Researcher: The surface to be covered lies on a YrdC-like domain-containing protein from Actinomycetes, and the binder is a 75-residue helical minibinder.

The target sequence is MFPNPAPLTHVVAALQARTVNEAKGRPAGQPVALWAHHPDTVQQLDGIWRLEPGPGATARRLLAERLLTLLVPVRGPAELPGWTQPAVKDGWMLMFGARWRPLRPLLDEHPVLYVSSANRTGRAPAASTADALAMFPATVPVLAVPPSGPAAEAERRTSGPRMATTTVRMHPDGRLELHRHGAQDRDFADAEEYLEHLRRGAR

The binder starts as MEEDIRAIEDWLRNADDPDQLSLPALRALTRVMAALDAARGDDTFFDRFADVLFNGGDLAEFLRDVVREARRLAR

Folding the sequences together gives this model.
């Protein structure tokens, strides 16, 4: 069952984090969420998360079942696999876990992907998406979904406020904290109501 | 454009699972939606695709709509 959302954020995904940043017109080294959708990928990440065992299981469930972005504490830089580094800032890993059925063939072929909410600034994303697809070999898929980024605030009337995904921070003991408001918490009265909704579904 | 439209049509005729896009169909769909929305000056088709992904809508019906509109634009 899918929740009926506030506007789902458009996403840009690629095999390399800098490809995502180029498609969005951002600096190549800007941190990018890891699309941690594949069970094998999540299993490897579990070994580097600094979470207690119960919270670890909750984090996996939230990634698999919710359309949110999750911040999780991780081991130090020397212990992190190189492919995880673009998603880590200040000891926190940023992850997204959705496995939409129509995209399953893409997702199954690419256990490691990088993803960001796209933005609609100046229509460049559409042209950048086409350019990104043309610049990479056929074996390097780039998926772009239309952005609904920060520049959409003046156009809020057509789909509501510009919304990236809601970002939630999970602390080592499993306590949840709303890190950044987004599309997923939009219809809740406040942050605590949304977080309680997450705790209830995680059971 | 025409090659991408044909790729989508081929998927519609031959797909083993109508709920899962092949990579060629997905690539073709992305390019066609970009062209349609560029011609419209908005993000209608990308937004509709996001709706199908999120709400579990009819993927094949959406792709048929995309093909119909793309062929109309090509005239």
């Amino acid at each position: 069952m899918f929740p009926n959302p506030a506007p789902l954020t458009h996403v840009v995904a690629a095999l390399q984090a800098r490809t995502v940043n180029e498609a969005k017109g951002r600096p190549a080294g800007q941190p990018v969420a890891l699309w941690a959708h594949h069970p094998d990928t999540v299993q490897q990440l579990d070994g580097i998360w600094r979470l207690e065992p119960g919270p670890g299981a909750t984090a996996r469930r939230l990634l698999a079942e919710r359309l949110l972005t999750l911040l999780v504490p991780v081991r130090g830089p020397a212990e992190l696999p190189g492919w995880t580094q673009p998603a880590v800032k200040d000891g926190w890993m940023l992850m997204f876990g959705a496995r939409w059925r129509p995209l399953r063939p893409l997702l199954d072929e690419h256990p490691v992907l990088y993803v960001s909410s796209a933005n609609r600034t100046g229509r460049a994303p559409a042209a950048s998406t086409a350019d990104a697809l043309a610049m990479f070999p056929a074996t390097v898929p780039v998926l772009a979904v239309p952005p609904s980024g920060p520049a959409a605030e003046a156009e809020r009337r057509t789909s509501g406020p510009r919304m990236a995904t809601t970002t939630v921070r999970m602390h080592p003991d499993g306590r949840l904290e709303l890190h950044r408001h987004g599309a997923q918490d939009r219809d809740f009265a406040d942050a605590e109501e949304y977080l309680e909704h997450l705790r209830r579904g995680a059971r | 454009m025409e090659e991408d439209i044909r790729a989508i049509e081929d998927w519609l005729r031959n797909a083993d699972d109508p709920d899962q896009l092949s990579l060629p169909a997905l690539r073709a769909l992305t390019r066609v939606m970009a062209a349609l929305d560029a011609a419209r000056g908005d993000d209608t088709f990308f937004d509709r695709f996001a709706d199908v992904l999120f709400n579990g809508g009819d993927l094949a019906e959406f792709l048929r709509d995309v093909v119909r509109e793309a062929r109309r634009l090509a005239r």

What is that surface like?

Modeller: It mixes helices and loops. A largely helical stretch from the target's Trp100 to Glu109 presents prolines, leucines and arginines, with loop residues such as His10, Leu67 and Arg162 also at the site. The structures here are modelled, so every effect on binding is a prediction and not a measurement. The starting binder has no reliable placement on the target. We compare each variant with the parent, meaning the best design so far.

Researcher: Take D17W and G56Y, in the binder's loops, together with R31V in helix 2. None of the old residues has a known partner. Does this variant strengthen binding?

Modeller: No, predicted binding gets weaker, and the parent stays. The variant also lacks a dependable position. It trades charged residues and a flexible glycine for hydrophobic or aromatic ones, but there are no trustworthy contacts to explain the decline.

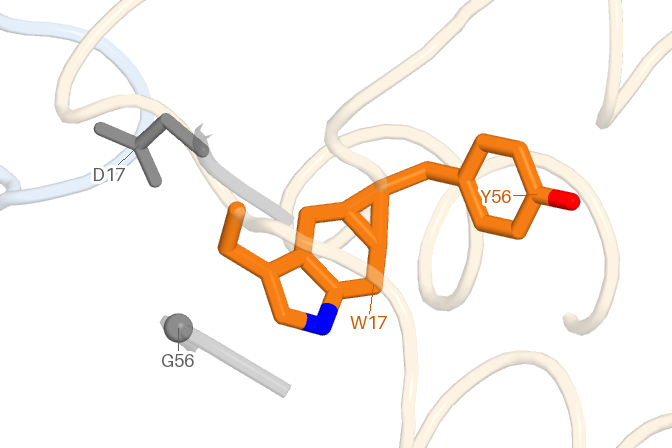
G56Y and D17W, with the old binder laid onto the new pose and no target residue near enough to draw; close-ups show old side chains in gray, new ones in orange and target residues in blue. Each close-up shows one of several predicted models, with close polar atoms joined by dashes; only those that persist from model to model count as bonds in the text.

Researcher: Rate Q20W, in a loop, combined with L53V in helix 3. Again, the old residues have no established contacts.

Modeller: Most likely harmful to predicted binding, so neither is kept. One side chain grows and the other shrinks, the binder still does not settle, and the effects cannot be separated.

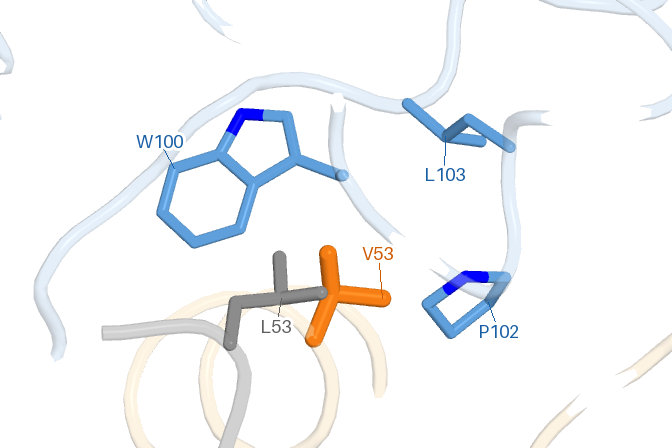
L53V beside the target's Trp100, Pro102 and Leu103.

Researcher: The binder's Asp43, in helix 3, has no assigned partner either. Does D43I make this a weaker binder?

Modeller: Yes, it is predicted to be weaker, and Asp43 stays. Swapping the acid for a branched hydrocarbon produces no reliable placement, so the cause is unclear.

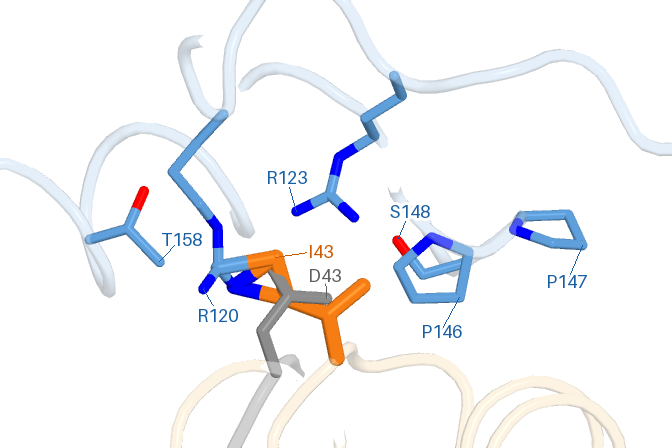
D43I with the target's Arg120, Arg123, Pro146, Pro147, Ser148 and Thr158.

Researcher: Is binding lower or higher after L23H? The binder's Leu23 sits in helix 2, with its contacts undetermined.

Modeller: Lower, by prediction, so the edit is dropped. Histidine is more polar than leucine and might suit a greasy surface less well, but that is a guess while the binder's position remains uncertain.

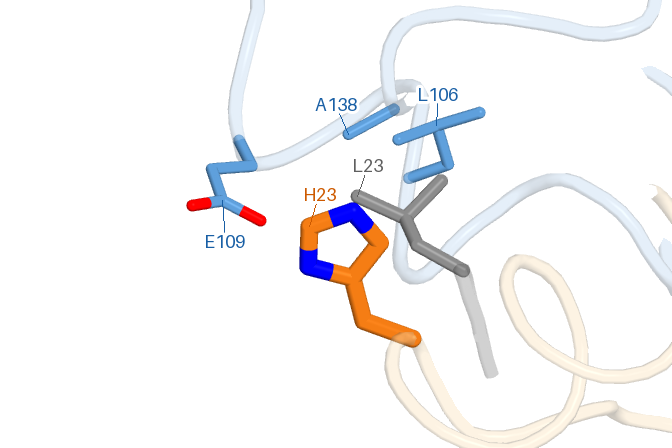
L23H near the target's Leu106, Glu109 and Ala138.

Researcher: Consider the binder's loop residue Gln20, which has no defined contacts. Does Q20E strengthen binding?

Modeller: Yes, it strengthens predicted binding, and this variant becomes the parent. The binder now takes up a well-defined position. Its Glu20 lies against the target's Arg101, Arg104 and Pro105, forming salt bridges with the arginines. Glutamate is nearly the same shape as glutamine, so the negative charge is probably what anchors the loop to this basic patch.

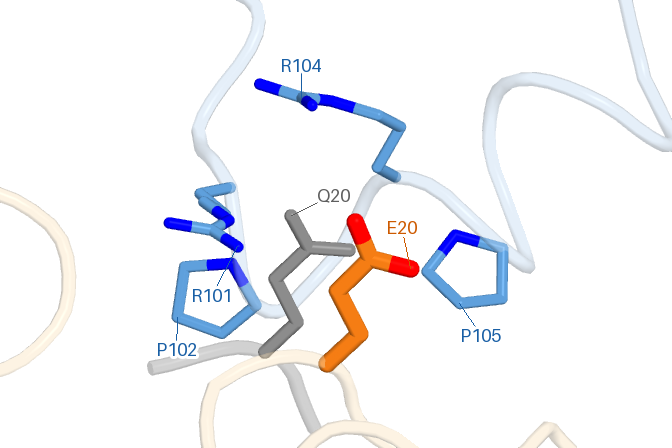
Q20E with the target's Arg101, Pro102, Arg104 and Pro105.

Researcher: How would you rate D51E? The binder's Asp51, in helix 3, makes no lasting contact with the target.

Modeller: Most likely neutral for predicted binding, and the parent is unchanged. Glu51 keeps the charge and finds no steady partner either. The binder shifts and its Asp47 loses a salt bridge to the target's Arg162, with no evident net cost.

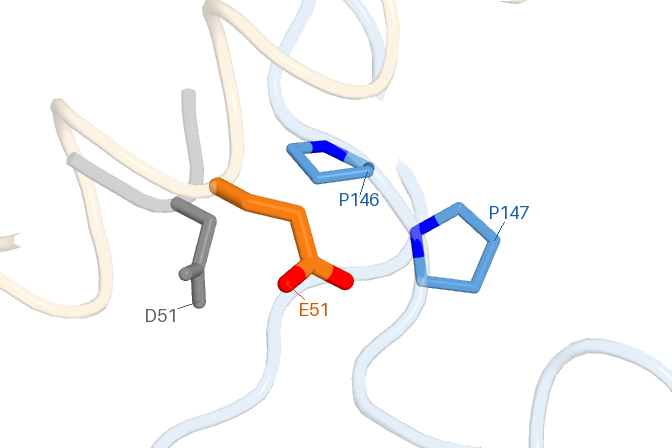
D51E near the target's Pro146 and Pro147.

Researcher: The backbone of the binder's loop residue Leu21 hydrogen-bonds to that of the target's Pro102. Its Leu26, in helix 2, rests on the target's Leu103 and Leu106. Do L21I and L26K together weaken binding?

Modeller: Yes, the prediction is for far weaker binding, and both are discarded. The binder loses its defined position. Lysine would bring a charge against the target's leucines, while isoleucine, which branches next to the backbone, could disturb the hydrogen bond. Either might be responsible.

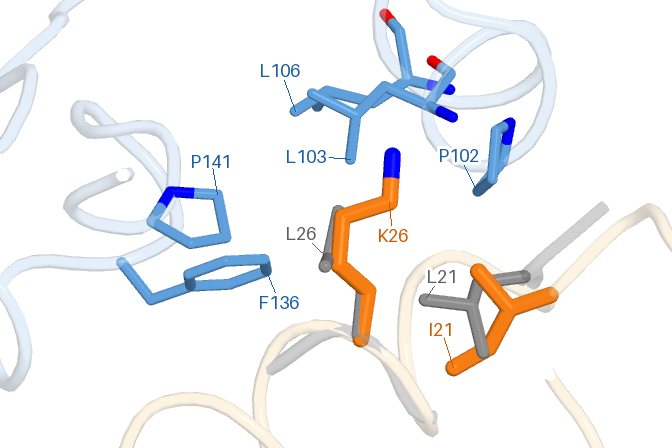
L26K and L21I laid onto the parent's pose, with the target's Pro102, Leu103, Leu106, Phe136 and Pro141.

Researcher: The binder's Glu20 touches the target's Pro105 and pairs with its Arg101 and Arg104. Is binding lower or higher after E20W?

Modeller: Much lower in the prediction, so Glu20 remains. No reliable placement survives. Tryptophan can stack against arginine, but it cannot form a salt bridge. Since neutral glutamine also leaves the binder unsettled, this position appears to need the charge.

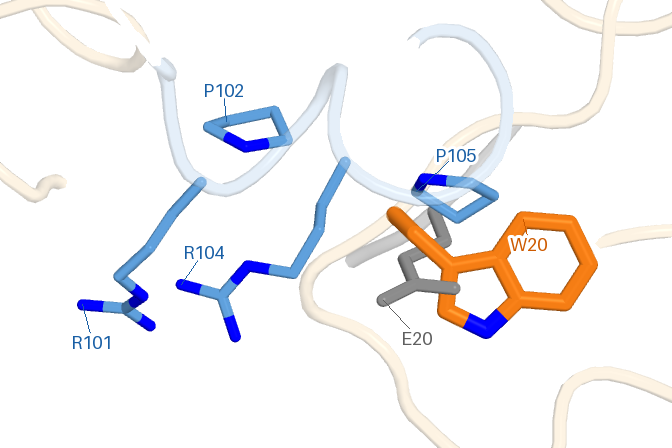
E20W with the target's Arg101, Pro102, Arg104 and Pro105.

Researcher: In the binder's helix 2, Leu23 lies on the target's Leu106 and Phe136, while Ala38 has no steady partner. Do L23I and A38R strengthen binding?

Modeller: Yes, predicted binding strengthens, and both pass into the new parent. Ile23 meets the target's Leu106 and Glu109, and Arg38 just grazes its Ala130. The binder shifts, bringing its Leu26 onto the target's Val140 and its Phe46 onto the target's Leu143, though Glu20 loses the salt bridge to the target's Arg104. The added hydrophobic packing may explain the gain, but neither edit can be credited alone.

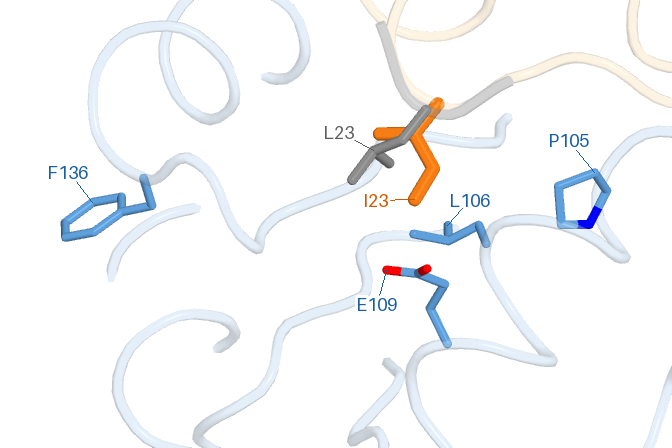
L23I with the target's Pro105, Leu106, Glu109 and Phe136.

Researcher: Rate D19M with L59I. The binder's loop residue Asp19 lies against the target's Arg101, and its Leu59, in helix 4, against the target's Pro102.

Modeller: Most likely very harmful to predicted binding, so the parent stands. Both new residues keep those partners, and as the binder shifts, its Glu20 even regains the salt bridge to the target's Arg104. The contacts therefore do not explain the loss. Removing an acid beside an arginine, or changing the shape that meets the proline, could contribute.

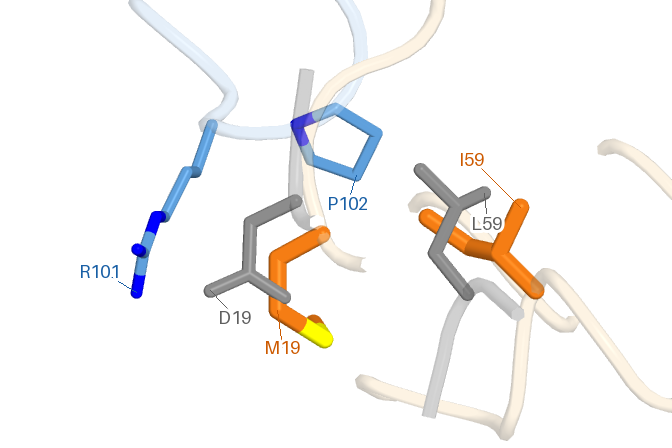
D19M and L59I with the target's Arg101 and Pro102.

Researcher: Now combine D37S in helix 2 with D51E and F54Q in helix 3. The binder's aspartates at 37 and 51 have no lasting contacts, and its Phe54 sits on the target's Leu67 and Trp100. Is this a weaker binder?

Modeller: Not weaker; it is predicted to be stronger, and all three edits are carried forward. Ser37 brushes the target's Ala126, Glu51 still has no steady partner, and Gln54 keeps the target's Leu67 but leaves Trp100. The binder moves, and its Asp19 gains a salt bridge to the target's Arg101, which may outweigh the lost aromatic contact. D51E was neutral alone in an earlier parent, which suggests, without proving it, that the other edits matter more.

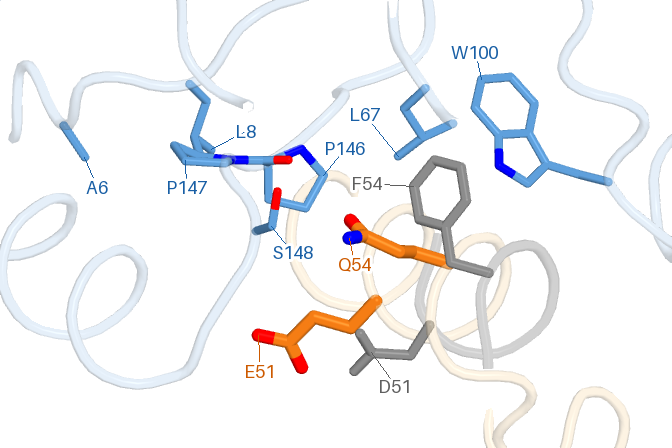
F54Q and D51E with the target's Ala6, Leu8, Leu67, Trp100, Pro146, Pro147 and Ser148.

Researcher: The binder's Asp19 now pairs with the target's Arg101, and its Leu21 retains the backbone hydrogen bond to the target's Pro102. Is binding lower or higher after D19N and L21F?

Modeller: Far lower, as predicted, and neither is retained. The binder no longer has a dependable position. Asparagine resembles aspartate but lacks the charge for the salt bridge, and a phenyl ring may crowd the loop. Each fits the earlier losses involving these positions, though neither edit is isolated.

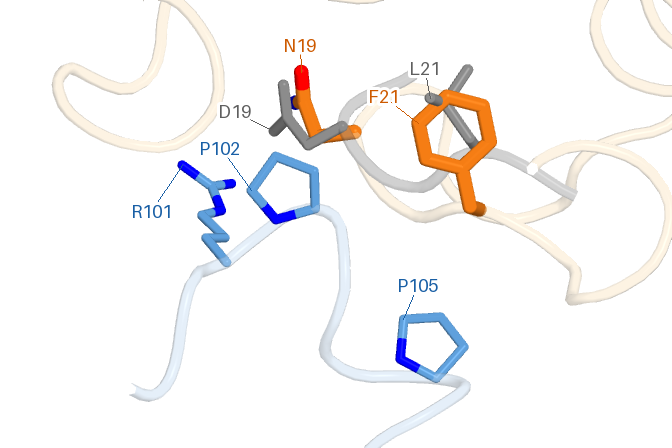
L21F and D19N with the target's Arg101, Pro102 and Pro105.

Researcher: The binder's Thr30, in helix 2, rests on the target's Pro141. Its Ala50, in helix 3, skims the target's Ala144 and Pro146, and its Glu61, in helix 4, has no steady contact. Do T30L, A50G and E61A strengthen binding?

Modeller: Yes, modelled binding strengthens, making this the parent. The binder shifts, Leu30 only lightly touches the target's Leu133, and neither Gly50 nor Ala61 has a lasting partner. Such sparse contacts do not account for the gain, which may come from how the whole binder sits.

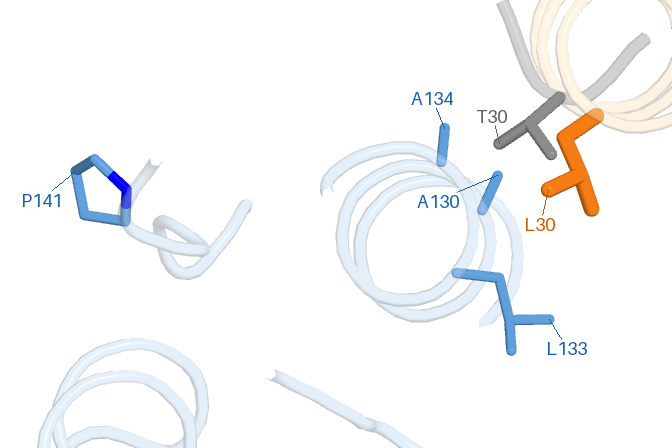
T30L with the target's Ala130, Leu133, Ala134 and Pro141.

Researcher: Rate I23L, L26M and Q54K together. The binder's Ile23 lies on the target's Pro105, Leu106 and Glu109, its Leu26 on the target's Leu103 and Leu106, and its Gln54 on the target's Leu67.

Modeller: Most likely very harmful to predicted binding, and none is kept. As the binder shifts, Leu23 loses the target's Pro105 and Met26 loses its Leu106. Lys54 still meets the target's Leu67, but sets a charge beside that nonpolar residue. Looser packing by helix 2 is a plausible cause, although the lysine may share the blame.

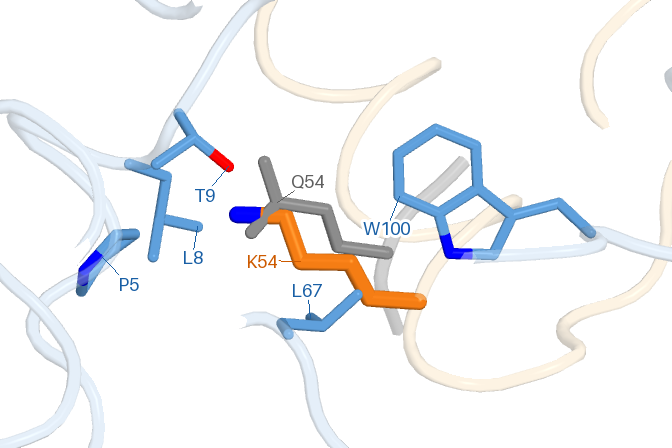
Q54K with the target's Pro5, Leu8, Thr9, Leu67 and Trp100.

Researcher: The binder's Leu59, in helix 4, sits against the target's Pro102. Does L59Y make it a weaker binder?

Modeller: Yes, much weaker by prediction, so Leu59 stays. Tyr59 still touches the proline, but the binder's Leu53 loses contact with the target's Leu103. The larger ring may prop apart surfaces that leucine allows to close. The earlier loss involving isoleucine is also compatible with a shape-sensitive position.

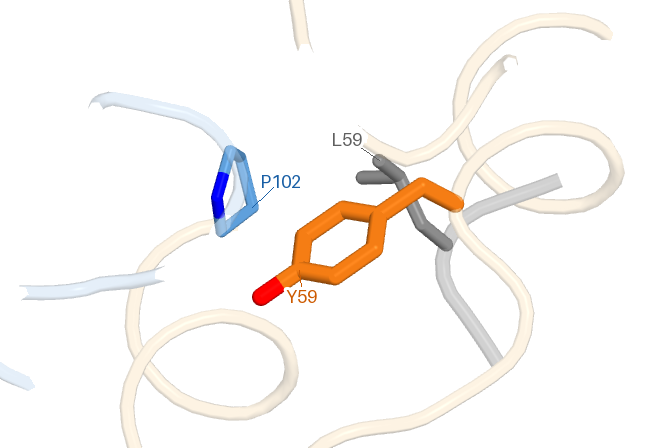
L59Y against the target's Pro102.

Researcher: Which design comes out best overall?

Modeller: The current parent, carrying Q20E, L23I, T30L, D37S, A38R, A50G, D51E, F54Q and E61A. Its predicted binding is far better than that of the start, and its interface is modelled with confidence.

Its sequence is MEEDIRAIEDWLRNADDPDELSIPALRALLRVMAALSRARGDDTFFDRFGEVLQNGGDLAAFLRDVVREARRLAR

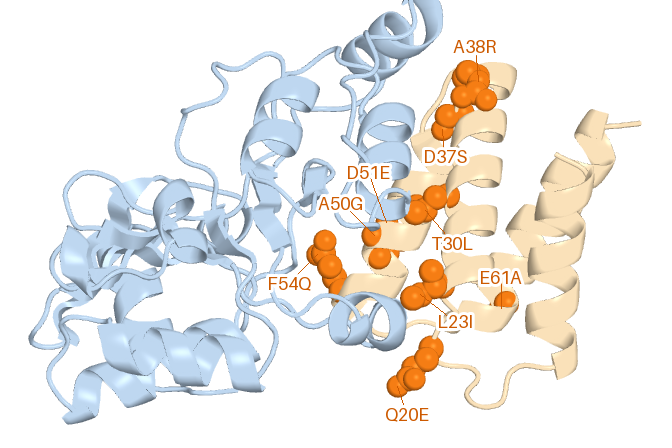
The whole final complex, with the target in pale blue, the binder in pale orange and side chains that differ from the start as orange spheres.

Researcher: What does this target want from a binder?

Modeller: The predictions favor an acidic loop against the target's Arg101. In the best design, the binder's Asp17 and Glu20 form salt bridges with it and Asp19 lies against it. The evidence is clearest for glutamate at 20. Beside it, the binder's Leu21 makes the backbone hydrogen bond to the target's Pro102.

They also favor closely fitting aliphatic side chains over the target's prolines and leucines. The binder's Ile23 covers Pro105, Leu106 and Glu109; its Leu26 covers Leu103 and Leu106; its Leu53 meets Trp100, Pro102 and Leu103; and its Leu59 meets Pro102. Further out, the binder's Phe46 rests on the target's His10, its Asp47 pairs with the target's Arg162, and an uncharged Gln54 meets the target's Leu67. The binder's Asp43 remains near the target's like-charged Glu155, though isoleucine there fared worse in the starting design.

The predictions argue against removing the loop's acids or placing bulky rings at binder positions 20 and 59. Less certainly, because those edits came in groups, they also discourage replacing the binder's Leu21 or Leu26, even with other hydrophobic residues.